# Nanobody substitutions against an FDX-ACB domain

The target is the FDX-ACB domain of the phenylalanine--tRNA ligase beta subunit from Thermotoga maritima.

Target sequence: PRFPAVRRDISFLLPKGFESVKIIELFKKSGGDLVEEVGVFDIYEGKGIPENMVSVTLYVVFRHPERTLTDEEVNKIFEEMVQKAEREFGIRRR

Starting nanobody, numbered sequentially rather than by an antibody scheme: EVQLVESGGGVVQPGGSLRLSCAASGFTVSDDALYWYRQAAGIERELIARILPSGSTEYVDSVKGRFTISRDNSENTMYLQMNSLRAEDTGLYYCAKIDISQRYTVPDLIWGQGTLVTVSS

Co-folded model of the target and the binder:
């Protein structure tokens, strides 16, 4: 039997031509075994987005094989994951 | 203040090589993601390469295997080694970084002045 998943979404502004797969790889690496899935939810380039940039929204699904995760523990690990991505890619969450 | 200054451009024959430099001030090149762009006449600037603080690099398909990005932390400089140059590589080459200002909600790029590369017989 599976315990409930917890999902979090995050958006970044990235340079056009910048592949989000490297951020996905970093999220999987930094989130470890608790990260069940990371993917692209949305890509937007239009009003409010600078000419050479795109807004990419990613989702992360967390699950523990033996217990239910609390929102507090997921928020902590998710915050750490996002901070690592901001530092590594020189980007900022929206 | 953050500044980026490109140099090393010039005229070269097809099949030739050039090394571009991007001298940085106001930040440490090993601490930030840095980008190379190019712009042919009448066309928007296009991203061609990037290097991350970890040293990881990524290139667009049109330059893979021909261009190599690197950096020298002692000179606070990023480089772009361009080999097997083609006529379509002609253009202005810019280095860039993302401006992550604490007072702004929409980051944008900081650019150098550009260095011209001309590949012609």
């Amino acid at each position: 039997p599976r315990f409930p998943a917890v999902r979090r979404d995050i958006s970044f502004l990235l340079p056009k031509g910048f592949e989000s797969v490297k951020i996905i790889e970093l999220f999987k690496k930094s989130g470890g075994d608790l990260v069940e899935e990371v993917g692209v939810f949305d890509i937007y380039e239009g009003k409010g987005i600078p000419e050479n940039m795109v807004s990419v929204t990613l989702y992360v699904v967390f699950r523990h094989p033996e217990r239910t995760l609390t929102d507090e523990e997921v928020n902590k690990i998710f915050e750490e994951m996002v901070q690592k991505a901001e530092r590594e890619f020189g980007i900022r969450r929206r | 203040e953050v500044q980026l200054v490109e140099s090393g451009g010039g005229v070269v024959q097809p099949g030739g090589s050039l090394r571009l430099s991007c001298a940085a001030s106001g930040f440490t090149v090993s601490d930030d993601a840095l980008y190379w762009y190019r712009q042919a006449a009448g066309i928007e600037r296009e991203l061609i390469a990037r290097i991350l603080p970890s040293g990881s690099t990524e290139y667009v398909d049109s330059v893979k295997g021909r261009f190599t990005i690197s950096r020298d932390n002692s000179e606070n400089t990023m480089y772009l080694q361009m080999n097997s140059l083609r006529a379509e590589d002609t253009g202005l080459y810019y280095c860039a970084k993302i401006d992550i200002s604490q007072r702004y909600t929409v980051p944008d790029l900081i650019w150098g002045q550009g260095t011209l590369v001309t590949v012609s017989s």

All structures and effects on binding here are computed predictions, not measurements.

## Step 1: I100->F

The binder's I100 sits in CDR3, with no assignable contacts because the starting design cannot be docked reliably. I100->F is likely beneficial for binding, and this variant becomes the parent sequence. F100 lies against target G90, I91 and R92, with a backbone hydrogen bond to R92. A longer hydrophobic side chain without isoleucine's beta branch may seat the loop better.

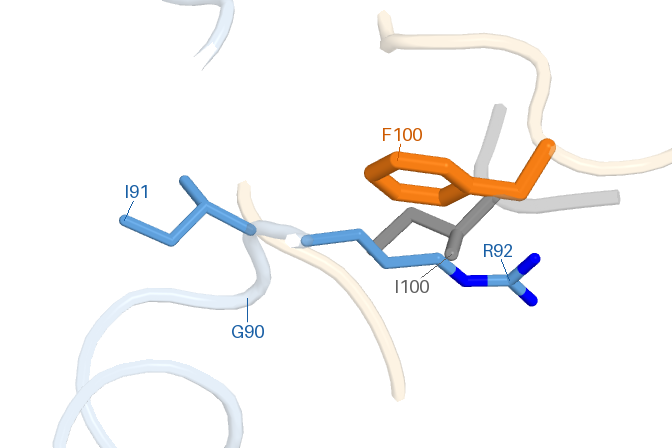
I100->F beside target G90, I91 and R92, with the old side chain gray, the new one orange and target residues blue. Dashes in these pictures mark polar contacts in a single prediction; the text follows the consensus of the predictions, so the two can differ.

## Step 2: P53->M

In CDR2, P53 rests on target G90. With P53->M, binding is expected to fall sharply relative to the parent sequence. No dependable complex emerges, perhaps because proline's compact ring both shapes the loop and fits closely against glycine.

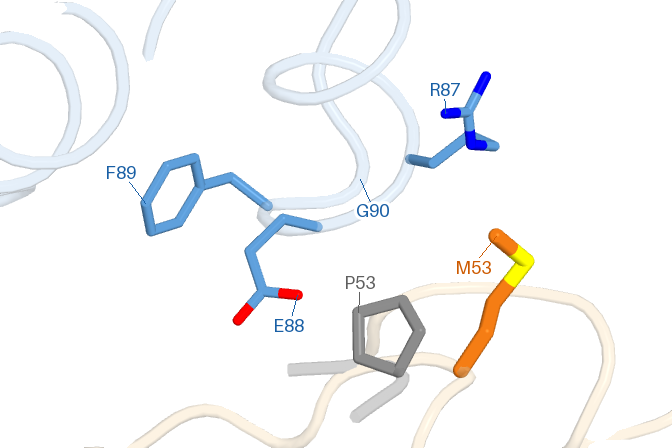
P53->M near target R87, E88, F89 and G90.

## Step 3: Y35->I + P53->I

Y35 in CDR1 contacts target P15 and F18, while binder P53 meets target G90. Grafting Y35->I + P53->I onto the parent sequence greatly loosens its predicted grip. The binder's placement becomes uncertain, and losing either ring could be responsible.

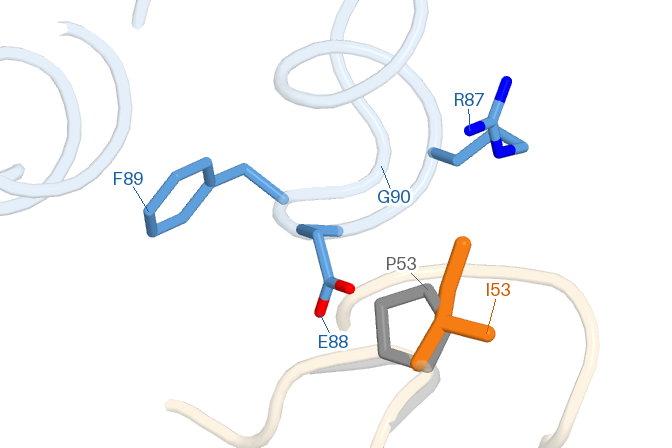
P53->I, overlaid on the parent's pose, near target R87, E88, F89 and G90.

## Step 4: Y35->V + I98->W

Binder Y35 touches target P15 and F18, and I98 in CDR3 touches target P15 and M53. The Y35->V + I98->W variant is predicted to lose much of its affinity. Its contacts are unresolved, but valine may leave a gap beside target P15, or tryptophan may crowd it.

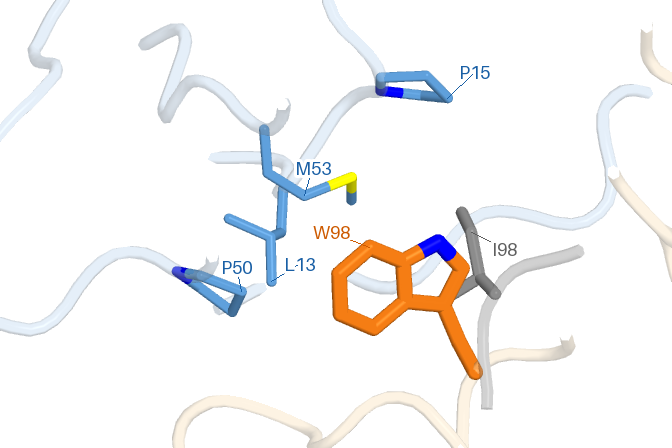
I98->W with target L13, P15, P50 and M53.

## Step 5: Y35->S + E58->N

Binder Y35 leans on target P15 and F18; E58 in CDR2 forms a salt bridge with target K22, close to the like-charged target E19. Y35->S + E58->N is likely detrimental to binding. No clear docking remains. Any relief of charge repulsion is presumably outweighed by losing the aromatic ring, the salt bridge or both.

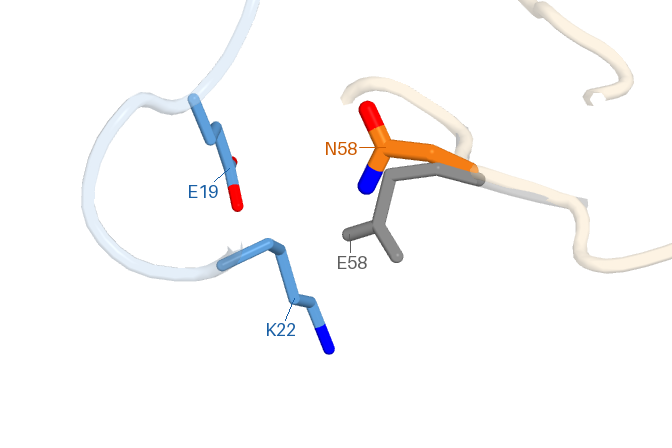
E58->N, overlaid on the parent's pose, beside target E19 and K22.

## Step 6: D108->S

D108 in CDR3 lies against target P50. Once D108->S is made, binding is expected to drop steeply. The binder has no settled orientation, suggesting that aspartate's charge or hydrogen bonding matters more than that modest contact reveals.

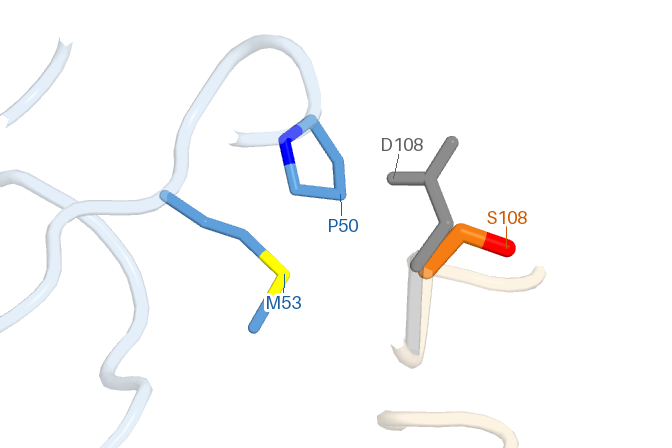
D108->S near target P50 and M53.

## Step 7: P107->Y

The neighboring CDR3 residue, P107, contacts target L13. Introducing P107->Y loosens the modelled grip. The complex becomes ill defined; tyrosine may be too bulky here, and it also gives up proline's backbone restraint.

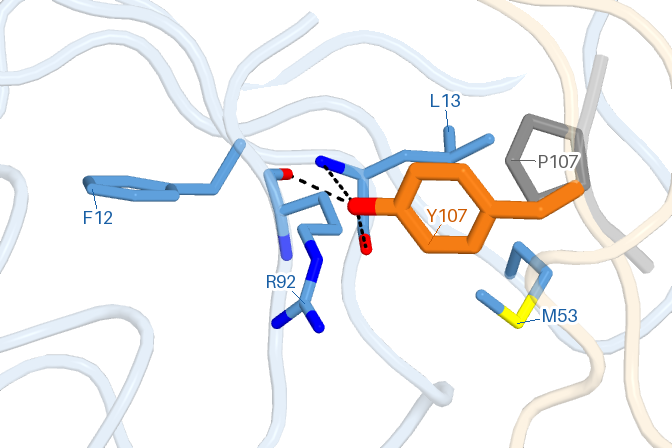
P107->Y among target F12, L13, M53 and R92.

## Step 8: L52->V + D108->F

L52 in CDR2 meets target F89, a helix residue, and binder D108 meets target P50. The L52->V + D108->F variant suffers a large loss of predicted affinity. It cannot be placed reliably, possibly because valine falls short of its partner or phenylalanine cannot fill aspartate's polar role.

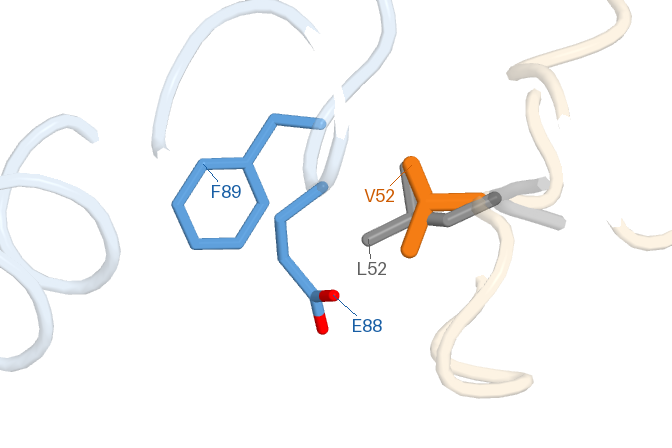
L52->V beside target E88 and F89.

## Step 9: L52->V + D108->S

This step alters the same contacts, binder L52 with target F89 and binder D108 with target P50. L52->V + D108->S is likely harmful to binding. Docking is again uncertain, so contacts cannot explain why the penalty is smaller than for D108->S alone.

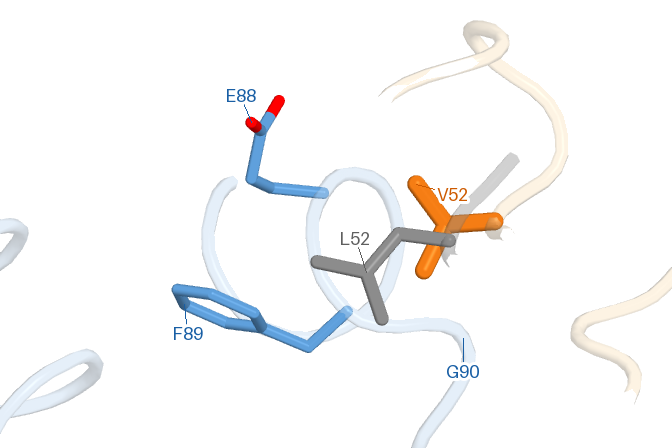
L52->V with target E88, F89 and G90.

## Step 10: F100->L + Q102->D

In CDR3, F100 covers target G90, I91 and R92, whereas Q102 has no persistent partner. With F100->L + Q102->D, binding is expected to increase, and both substitutions enter the parent sequence. L100 keeps the packing and backbone hydrogen bond with target R92, which binder D102 just grazes. Attraction between aspartate and arginine could help, but neither substitution is tested alone.

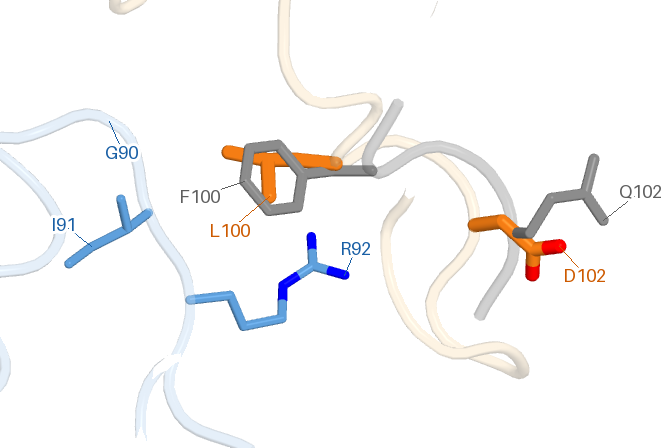
F100->L + Q102->D beside target G90, I91 and R92.

## Step 11: R103->E + P107->I

R103 in CDR3 brushes target R92, and binder P107 now contacts target L13 and R92. Adding R103->E + P107->I weakens the predicted grip. I107 retains both partners, while E103 makes no lasting contact. The new acid thus finds no salt bridge, and losing proline may relax the loop, though the contacts do not settle the cause.

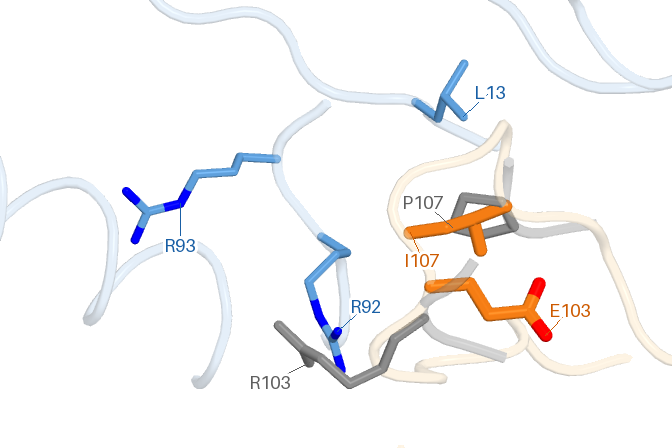
R103->E + P107->I near target L13, R92 and R93.

## Step 12: E58->Y

In this parent sequence, E58 only skims target K22. The E58->Y variant is predicted to lose affinity heavily. No convincing binding mode survives, which suggests that an acid near this lysine is useful even without close contact, or that tyrosine fits poorly.

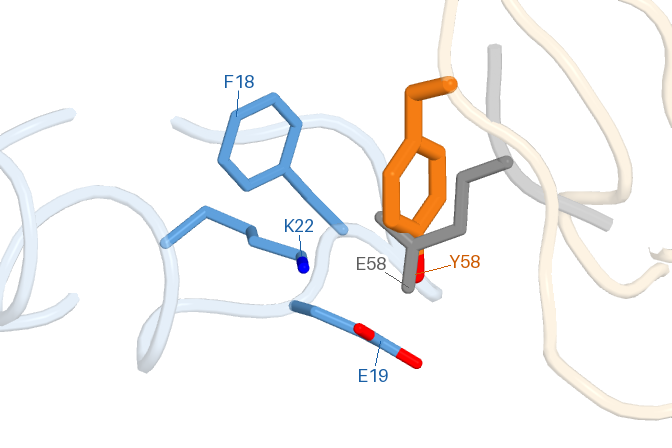
E58->Y near target F18, E19 and K22.

## Step 13: L52->Y + R103->G

Binder L52 sits against target F89, and binder R103 lightly touches target R92. L52->Y + R103->G is likely very detrimental to binding. The interface is no longer well defined. Tyrosine might crowd the target helix, or glycine might make CDR3 too mobile.

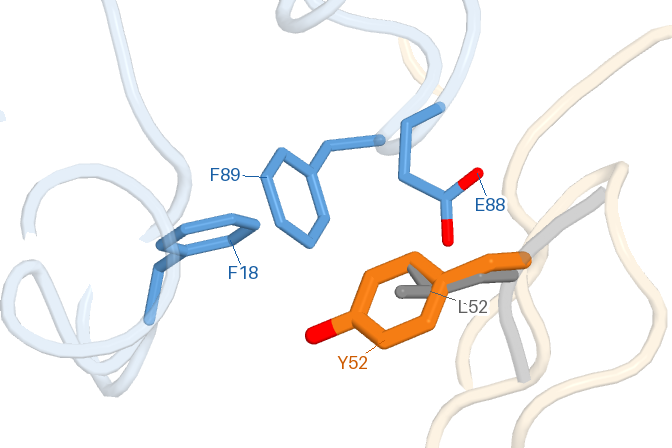
L52->Y with target F18, E88 and F89.

## Step 14: V106->G

V106 in CDR3 spans target L13 and P50. With V106->G, binding is expected to decrease greatly. The binder finds no definite position, plausibly because glycine removes hydrophobic contact while freeing the backbone.

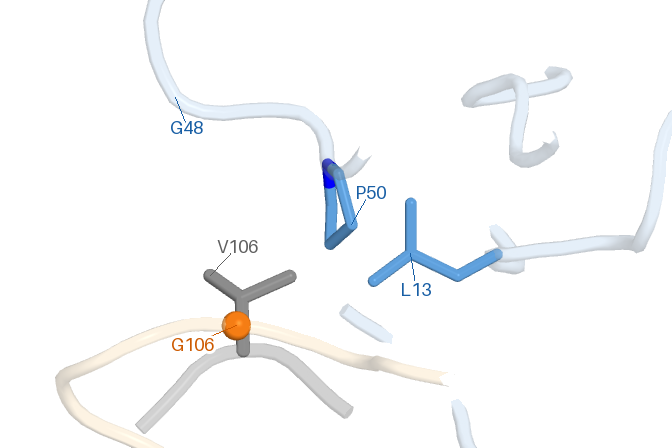
V106->G, overlaid on the parent's pose, near target L13, G48 and P50.

## Step 15: R50->Y

The binder's R50, in CDR2, lies against target F18. Grafting on R50->Y improves the predicted grip, so it joins the parent sequence. Y50 keeps the same partner. An aromatic ring probably suits that phenylalanine better and avoids the cost of partly burying a charge.

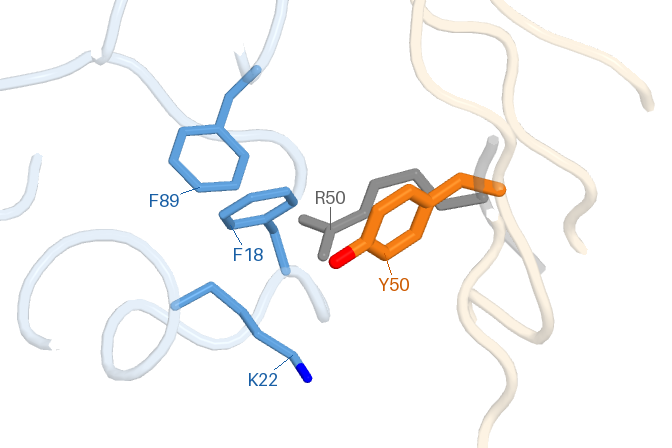
R50->Y among target F18, K22 and F89.

## Step 16: Y35->A

Binder Y35 now rests on target P15. The Y35->A variant loses a great deal of computed affinity. It has no trustworthy docking, and this single substitution suggests that the tyrosine supplies important packing, consistent with the earlier pairs containing isoleucine, valine or serine here.

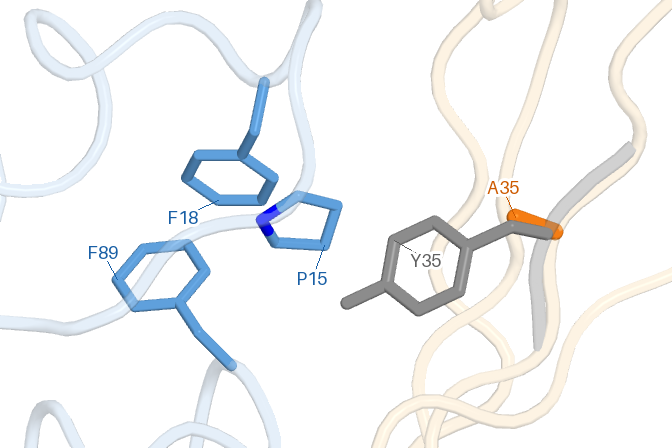
Y35->A, overlaid on the parent's pose, near target P15, F18 and F89.

## Step 17: P107->L + D108->I

Here binder P107 contacts target R92, and binder D108 contacts target P50. P107->L + D108->I is likely to be severely detrimental to binding. The new contacts cannot be assigned, but extra hydrophobic surface apparently does not make up for losing the proline and aspartate together.

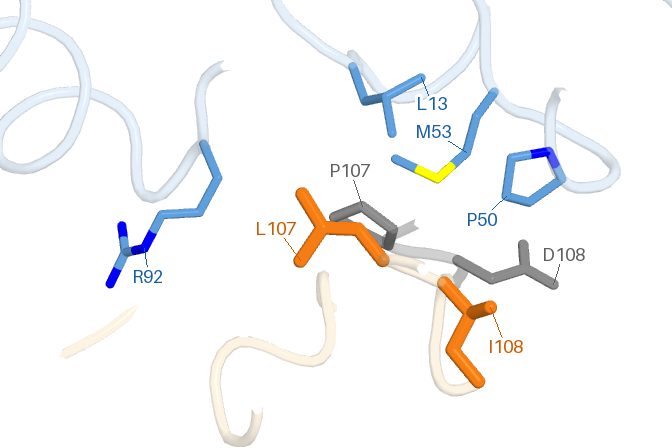
P107->L + D108->I with target L13, P50, M53 and R92.

## Step 18: L100->F + V106->P

Binder L100 has packing and a backbone hydrogen bond with target R92, while binder V106 touches target L13 and P50. With L100->F + V106->P, binding is expected to increase, and both substitutions are kept.

F100 contacts target I91 and R92, and binder P106 contacts target P50. Binder D108 gains hydrogen bonds to the backbone of target E51 and N52 and to the N52 side chain. Meanwhile, target R92 loses its backbone hydrogen bonds with binder positions 100 and 102, and its contact with binder P107. Consecutive prolines may hold CDR3 so that D108 engages the target loop, although the two substitutions cannot be credited separately.

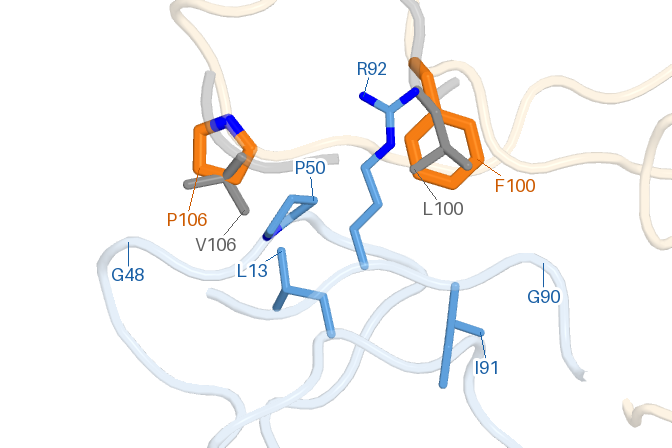
L100->F + V106->P with target L13, G48, P50, G90, I91 and R92.

## The best design and what the target wants

The step 18 variant is the best of the series, with far stronger predicted binding than the start and a confidently modelled interface. Its net substitutions are R50->Y + I100->F + Q102->D + V106->P.

Final sequence: EVQLVESGGGVVQPGGSLRLSCAASGFTVSDDALYWYRQAAGIERELIAYILPSGSTEYVDSVKGRFTISRDNSENTMYLQMNSLRAEDTGLYYCAKIDFSDRYTPPDLIWGQGTLVTVSS

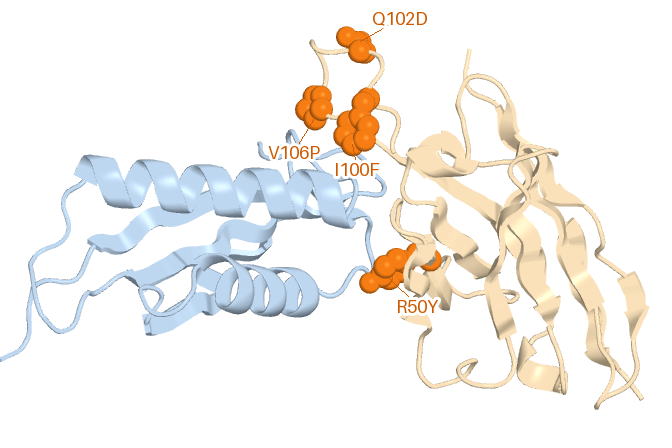
The final complex, with the target pale blue, the binder pale orange and side chains that differ from the start as orange spheres.

The predictions favor aromatic residues at binder positions 35 and 50, against target P15 and F18, with medium-sized aliphatic residues nearby: binder L52 on target F89, and binder I98 and L109 on target P15 and M53. In CDR2 they also favor proline at 53 and an acid at 58, which pairs with target K22. Framework residues Y37, L47 and W111 meet target K16, G17 and N52 respectively, but, like binder L109, are never varied.

In CDR3, the predictions favor phenylalanine or leucine at 100 against target R92, compact P106 and P107 against target P50 and L13, and D108 to hydrogen bond with target E51 and N52. The gains involving binder D102 and P106, and the losses at binder 52 and 98, come only from paired substitutions.

The clearest changes to avoid in the binder, by these predictions, are shrinking Y35, replacing P53, E58 or D108, putting glycine at 106 and placing a bulky ring at 107.